Side-chain changes in a nanobody designed against a Bradyrhizobium DUF6894 family protein

The target was a DUF6894 family protein, or possibly one domain of it, from an unclassified Bradyrhizobium.

Target sequence: MSLFYFDIWDGESLVVDEEGLDLASRRAAEIEAALSLADIAKQLEPFDSSDGLAIIVRDASGPVSRATFIGERVRQVN

Starting nanobody, numbered sequentially along the chain: QVQLVESGGGLVQAGDSLRLSCAASGRTYRLYTMGWFRQAPGKERERVASISTRKGTTDYADSVKGRFTISRDNAKRTLYLQMNTLKPEDTAVYYCAARDYSSVDYWGQGTQVTVSS

A model of the two together, with the target as the first chain:
Amino acid sequence: MSLFYFDIWDGESLVVDEEGLDLASRRAAEIEAALSLADIAKQLEPFDSSDGLAIIVRDASGPVSRATFIGERVRQVN
Amino acid sequence: QVQLVESGGGLVQAGDSLRLSCAASGRTYRLYTMGWFRQAPGKERERVASISTRKGTTDYADSVKGRFTISRDNAKRTLYLQMNTLKPEDTAVYYCAARDYSSVDYWGQGTQVTVSS
Repeated sequence: MSLFYFDIWDGESLVVDEEGLDLASRRAAEIEAALSLADIAKQLEPFDSSDGLAIIVRDASGPVSRATFIGERVRQVN
Repeated sequence: QVQLVESGGGLVQAGDSLRLSCAASGRTYRLYTMGWFRQAPGKERERVASISTRKGTTDYADSVKGRFTISRDNAKRTLYLQMNTLKPEDTAVYYCAARDYSSVDYWGQGTQVTVSS
């Protein structure tokens, strides 16, 4: 179990998580962040900051991962 | 996955002050609003005060406005209710409550406040 922190960036301001959450691994923290990002996006109104919504995952050493909505834009193969 | 524990209730006399505390633990980063509710015997539970976790915007029931103050210590994950100029009508069980981004509500077990005349 390790302590991970989940800061929320909404494109305008950052809300710092000062409590943290004990999780089994960095991968568990990345899954936690991805699931929470979806829930948070559902509550926030769509704005010109849609690219800005992110959860920054930190441990004792600082940022270790970032969860965001990334639309992969690929060219038409046909 | 959020636990809320109230403390600070008790028996006081009219005109006294009392400060309630609510310790939050778990996935507290997911909370977007927190507040205090109260329920007197035979009455419906009513909202007393609320605070948003992002902007700190507060709201109060008219019956407590100017007497009660809600505040939050982000570093200590603690919600407070400062209750001044207490009246017998403030007698109730006081509950800490929170709502997360999934619209899930969390409730504490409650703390009794009794104001004698």

All structures and outcomes below are computational predictions, with no experimental confirmation.

In trial 1, binding with Arg30 to Lys, in the binder's CDR1, was predicted to worsen sharply. Arg30 had formed a hydrogen bond to Ser36 and a salt bridge to Asp39, both helical residues of the target, whereas the variant could not be placed reliably. Lysine kept the charge, so the reach and branched hydrogen-bonding tip of arginine probably mattered. The starting design remained the incumbent, the best design so far.

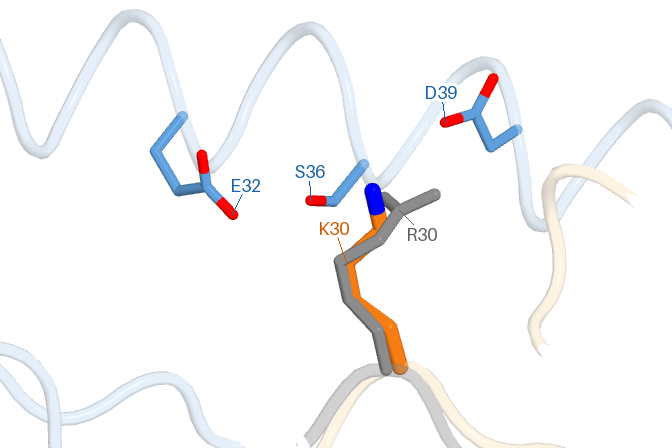
Arg30 to Lys near target Glu32, Ser36 and Asp39, with the old side chain gray, the new one orange and target residues blue. Here and below, any dashes link polar atoms that lie close in one sampled model; the text follows the consensus of the predictions, so the two can differ.

In trial 2, Lys55 to Arg, in CDR2, appeared inconsequential for predicted binding. Neither side chain made a lasting contact with the target, which may explain the indifference. The change was not kept.

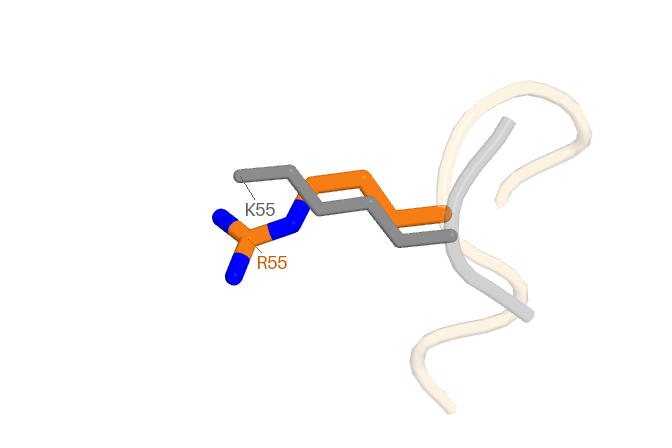
Lys55 to Arg, with no target residue near enough to be drawn.

With Tyr32 to Ser in CDR1 and Ser103 to Tyr in CDR3, in trial 3, predicted binding weakened. Binder position 32 only grazed target Gln43 before and after. At position 103, a hydrogen bond to Gln43 gave way to packing against it. Either that exchange or the loss of bulk at 32 could have been responsible, and both changes were dropped.

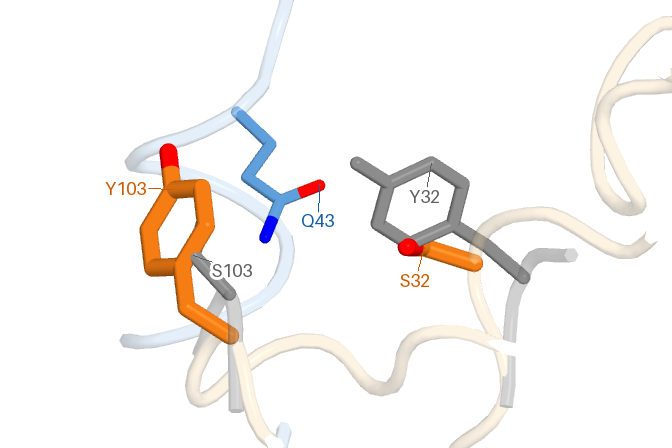
Tyr32 to Ser and Ser103 to Tyr beside target Gln43.

Following Arg30 to Gln in trial 4, the binder was expected to bind much more weakly. No dependable pose remained in place of the one linking Arg30 to target Ser36 and Asp39. Glutamine can donate hydrogen bonds but is shorter and uncharged. Together with the lysine result, this suggested that the site needed both the charge and the shape of arginine, which was retained.

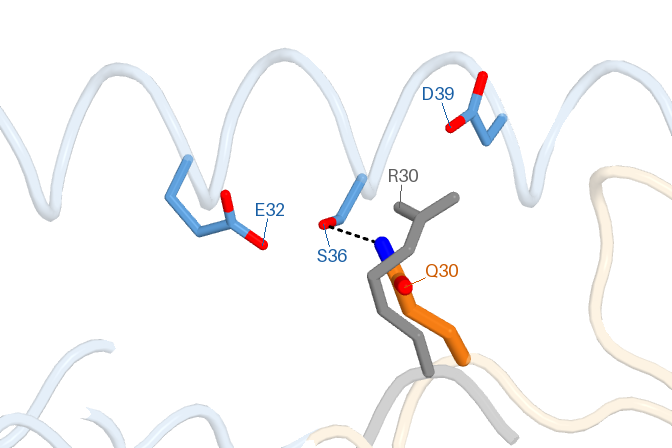
Arg30 to Gln near target Glu32, Ser36 and Asp39.

In trial 5, binding with Lys55 to Arg and Ser102 to Gly was predicted to improve. Position 55 still had no steady partner. In CDR3, Ser102 had hydrogen-bonded to target Asp39, which glycine only brushed. Since Arg55 alone had been neutral, the glycine was the likelier cause. Losing a hydrogen bond does not explain a gain, but glycine may have let the loop settle more comfortably. Both changes entered the incumbent.

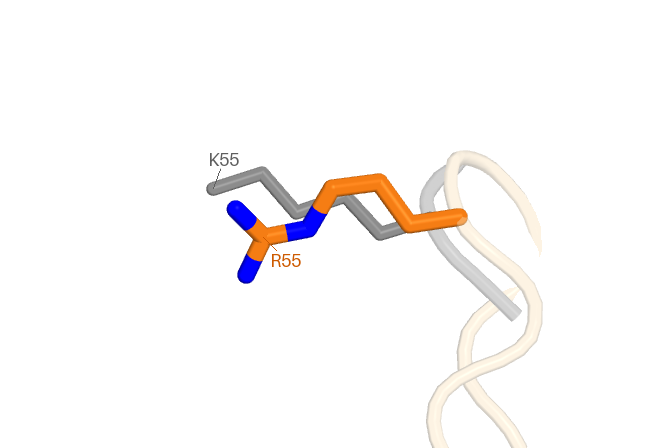
Lys55 to Arg, with no target residue within drawing range.

In trial 6, Tyr32 to Leu appeared beneficial to predicted binding and was carried forward. Both side chains lay at the fringe of target Gln43, so the contacts did not account for the improvement. Leucine, smaller but still hydrophobic, may have better supported the conformation of CDR1.

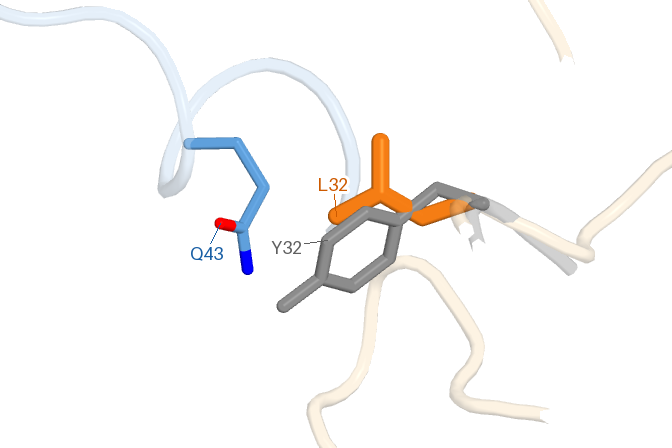
Tyr32 to Leu beside target Gln43.

With Arg27 to Asn and Arg30 to Trp, in trial 7, predicted binding weakened greatly, and the complex became uncertain. Arg27, in CDR1, had lain against target Leu21 and Glu32 and formed a salt bridge with the latter. Neither replacement could pair by charge with Glu32 or Asp39. Given the earlier results at position 30, the tryptophan might have sufficed, leaving the cost of Asn27 unknown. Neither was kept.

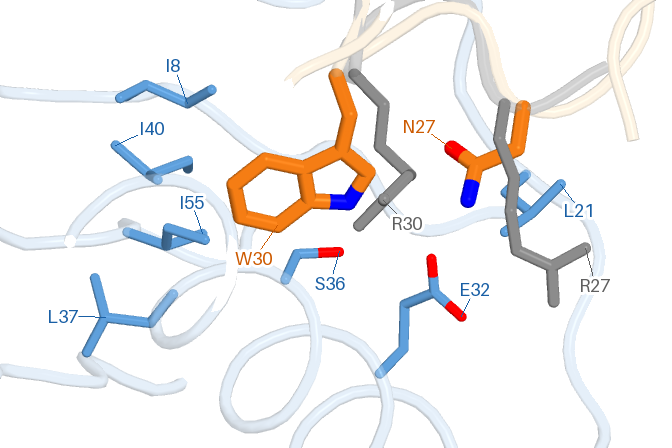
Arg27 to Asn and Arg30 to Trp, overlaid on the earlier pose, near target Leu21, Glu32, Ser36 and Ile40.

Following Ser52 to Glu, Arg54 to Leu and Gly102 to Ser in trial 8, the binder was predicted to bind far more weakly. In CDR2, Arg54 had packed against target Asp10 and Val15, formed a salt bridge with Asp10, and hydrogen-bonded to Ser13 and the backbone of Ile8 and Ser13. Leucine offered only nonpolar contact with Ile8 and Val15. Position 52 stayed disengaged, and Ser102 regained its bond to target Asp39, while binder Arg27 lost its packing on target Glu32. The incumbent stood.

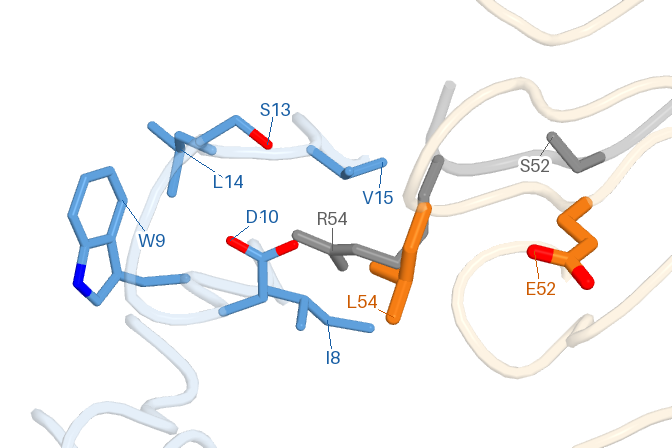
Ser52 to Glu and Arg54 to Leu near target Ile8, Asp10, Ser13 and Val15.

In trial 9, modelled binding with just Arg54 to Leu and Gly102 to Ser worsened steeply, showing that Glu52 was not needed for such a fall. Leu54 rested on target Val15 alone, and Ser102 again bonded to Asp39. Losing the arginine's polar network was a plausible main cause, although the return to serine also undid an apparently helpful change. Both were discarded.

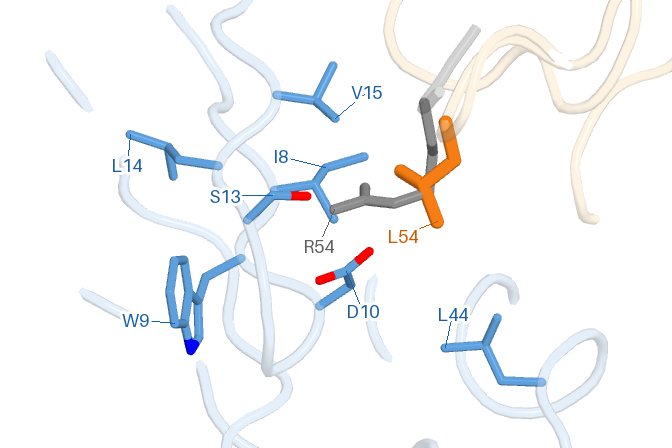
Arg54 to Leu near target Ile8, Asp10, Ser13 and Val15.

In trial 10, the combination of Arg30 to Lys, Thr53 to Ala and Gly102 to Glu appeared highly detrimental to predicted binding, yielding no trustworthy pose. Thr53, in CDR2, had only skimmed target Val15, and Glu102 would have brought a negative charge near target Asp39. Lys30 had already been very damaging by itself, so little could be learned about the other two changes. None was adopted.

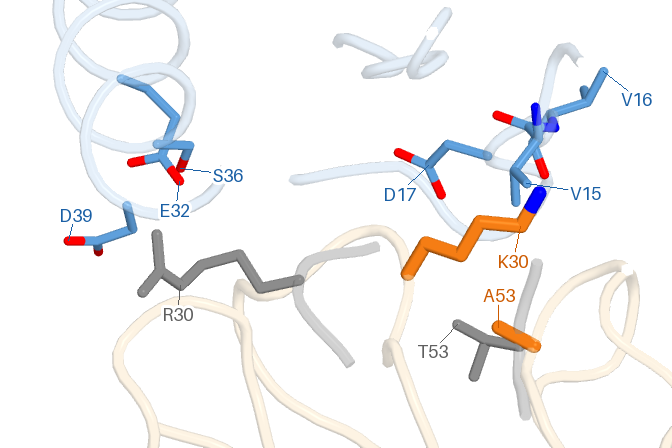
Arg30 to Lys and Thr53 to Ala, overlaid on the earlier pose, near target Val15, Ser36 and Asp39.

With Gly26 to Trp, Thr28 to Ser and Tyr101 to Phe, in trial 11, computed binding weakened markedly. In CDR1, Trp26 kept the backbone hydrogen bond to target Glu19, while Ser28 hydrogen-bonded to Glu19 without threonine's packing. In CDR3, Phe101 still lay against target Asp39 and Ile40, but traded Gln43, including a backbone hydrogen bond, for Ser36 and Phe47. Binder Arg27 also lost its packing on target Glu32, and Arg54 its bonds to the target backbone. The disturbance was thus widespread and could not be assigned to one change. All three were dropped.

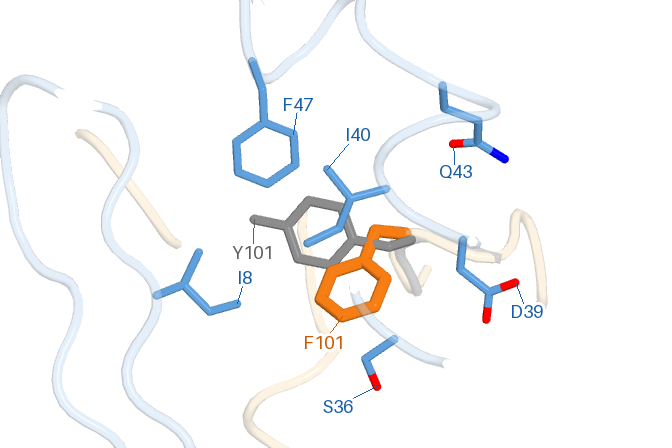
Tyr101 to Phe among target Ser36, Asp39, Ile40, Gln43 and Phe47.

Following Gly26 to Asn, Thr53 to Ile and Val104 to Asn in trial 12, the binder was predicted to bind more strongly. The altered positions behaved as before: 26 bonded through the backbone to target Glu19, 53 grazed target Val15, and 104, in CDR3, had no steady contact. Elsewhere, binder Arg27 and Thr28 gained backbone hydrogen bonds to Glu19, and Tyr29 gained packing on target Ile8. CDR1 seemed better seated, though no single change could be credited. This variant became the incumbent.

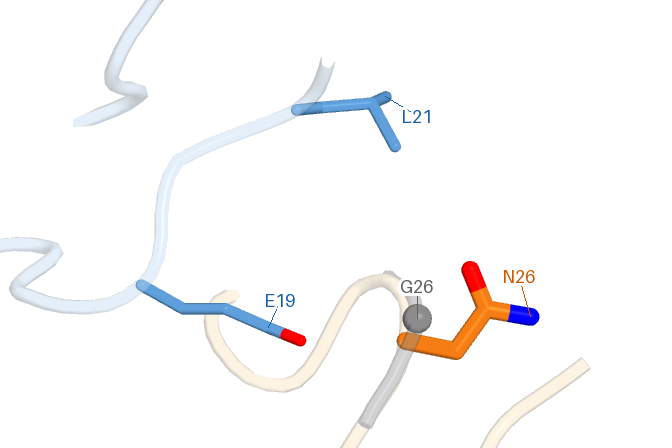
Gly26 to Asn near target Glu19 and Leu21.

In trial 13, binding with Leu32 to Thr and Gly102 to Tyr was predicted to worsen severely, with no reliable placement of the binder. The original residues had made only glancing contact with target Gln43 and Asp39, respectively. A large ring at 102 may have crowded the target helix, or threonine may have supported CDR1 less well than leucine. Neither change was kept.

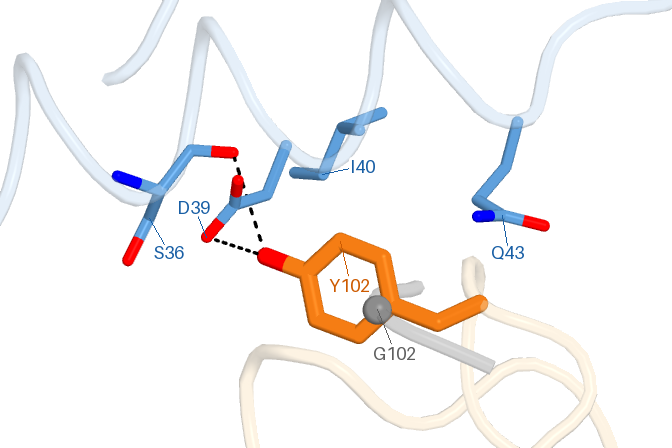
Gly102 to Tyr near target Ser36, Asp39, Ile40 and Gln43.

In trial 14, Arg55 to Lys appeared to have little effect on predicted binding. In the incumbent, Arg55 had come to form a salt bridge with Glu12 in a target loop. Lysine did not maintain it, and the hydrogen bond from binder Ser103 to target Gln43 also disappeared. Both interactions therefore seemed dispensable here. The incumbent retained arginine.

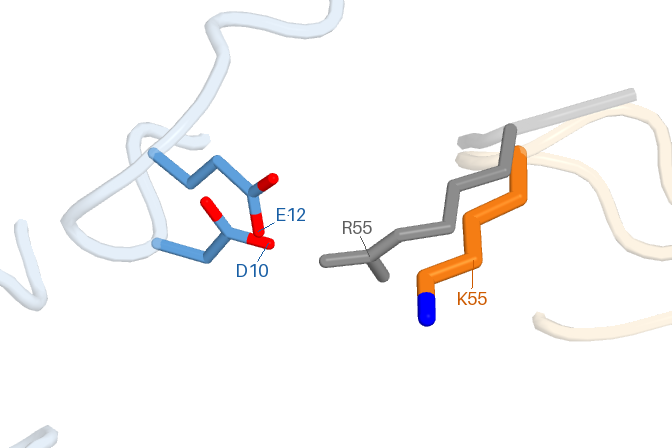
Arg55 to Lys near target Asp10 and Glu12.

With Ile53 to Gln, in trial 15, predicted binding weakened drastically and the pose became unreliable. Isoleucine's marginal contact with target Val15 did not explain so large an effect. Threonine and isoleucine, both compatible with the modelled complex, branch close to the backbone, and that shape may have helped CDR2 position the neighboring Arg54. Isoleucine stayed.

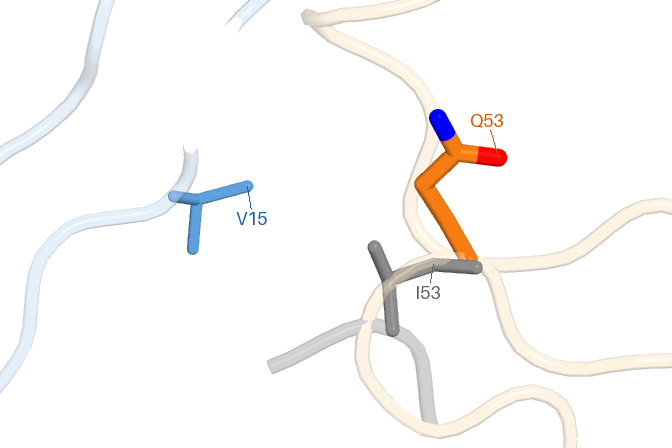
Ile53 to Gln beside target Val15.

Following Asn26 to Glu, Ile53 to Arg and Tyr101 to Ile in trial 16, the binder was expected to bind much more weakly, and no credible complex emerged. Glu26 would have put an acid near target Glu19, and Arg53 again removed the branching next to the backbone. Ile101 lacked the ring that had packed on target Ile8, Asp39 and Ile40. Any of these could have contributed, and none was kept.

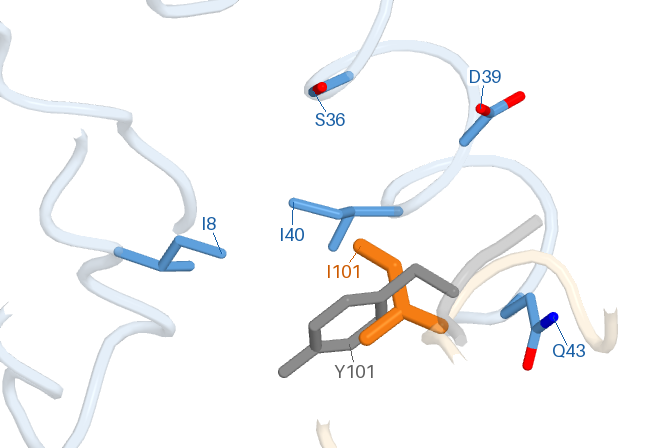
Tyr101 to Ile, overlaid on the earlier pose, near target Ile8, Asp39, Ile40 and Gln43.

In trial 17, modelled binding with Tyr29 to Phe, Arg54 to Ser and Arg55 to Lys worsened greatly, leaving the pose unresolved. Tyr29, in CDR1, had packed against target Phe6, Ile8, Asp17, Glu32 and Ser36, and hydrogen-bonded to the last two. Phenylalanine lacked its hydroxyl, while Ser54 could not reproduce the arginine's network around target Asp10. Lys55 had been neutral alone, so suspicion fell on the other two changes. The incumbent was unchanged.

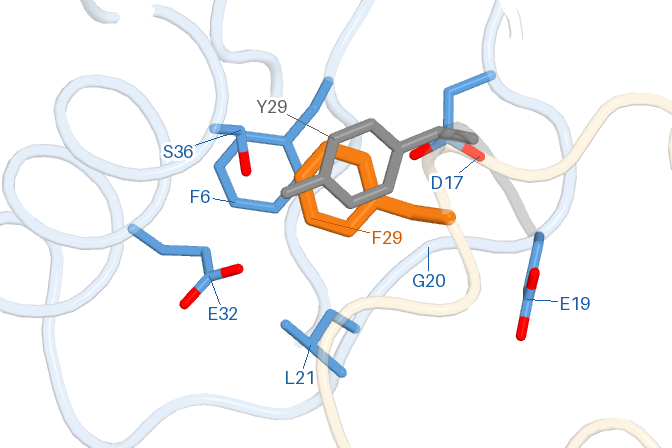
Tyr29 to Phe among target Phe6, Asp17, Glu32 and Ser36.

In trial 18, Tyr29 to Asn together with Gly102 to Ser appeared strongly detrimental to predicted binding, again without a dependable pose. Asparagine was probably too small to fill the space between target Phe6 and Ile8 and the helix bearing Glu32 and Ser36. Ser102 had been compatible with the starting complex, making position 29 the likelier main cause. Both changes were dropped.

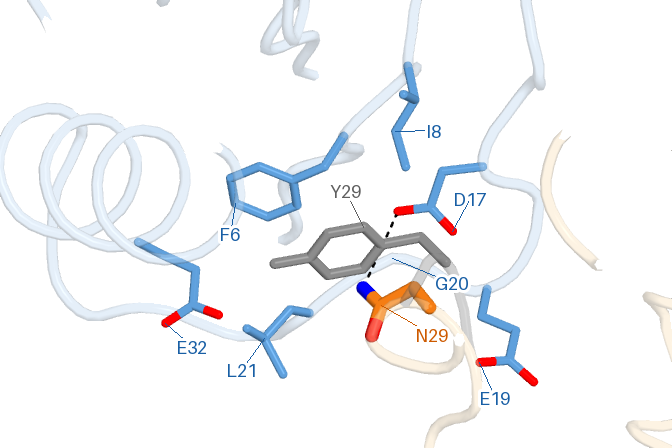
Tyr29 to Asn near target Phe6, Ile8, Asp17 and Glu32.

The best design overall was that of trial 12, carrying Asn26, Leu32, Ile53, Arg55, Gly102 and Asn104. Its interface was modelled with confidence, and its predicted binding was far better than that of the starting design.

Final sequence: QVQLVESGGGLVQAGDSLRLSCAASNRTYRLLTMGWFRQAPGKERERVASISIRRGTTDYADSVKGRFTISRDNAKRTLYLQMNTLKPEDTAVYYCAARDYGSNDYWGQGTQVTVSS

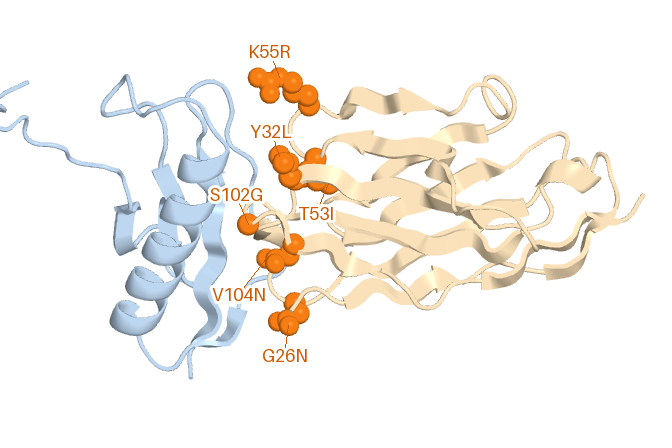
The final complex, with the target pale blue, the binder pale orange and side chains that differ from the start shown as orange spheres.

Overall, the predictions favored a binder that met this acidic target with arginines and tyrosines. The clearest requirement was Arg30, spanning target Ser36 and Asp39. The models also favored Arg54 against target Asp10 and Ser13, Arg27 against target Glu32, Tyr29 packed between the target's strand and helix, and Tyr101 over target Ile8 and Ile40, although these were only ever changed alongside other positions. Binder residues 26 to 28 held target Glu19, largely through backbone hydrogen bonds.

Around this core, the predictions favored leucine at binder position 32, a branched residue such as isoleucine at 53, and probably glycine at 102, while 55 accepted lysine or arginine. They argued against replacing Arg30, even with lysine, and against glutamine at 53. Less directly, they disfavored removing the charge at 54, altering the tyrosines at 29 and 101, and adding bulk or negative charge at 102.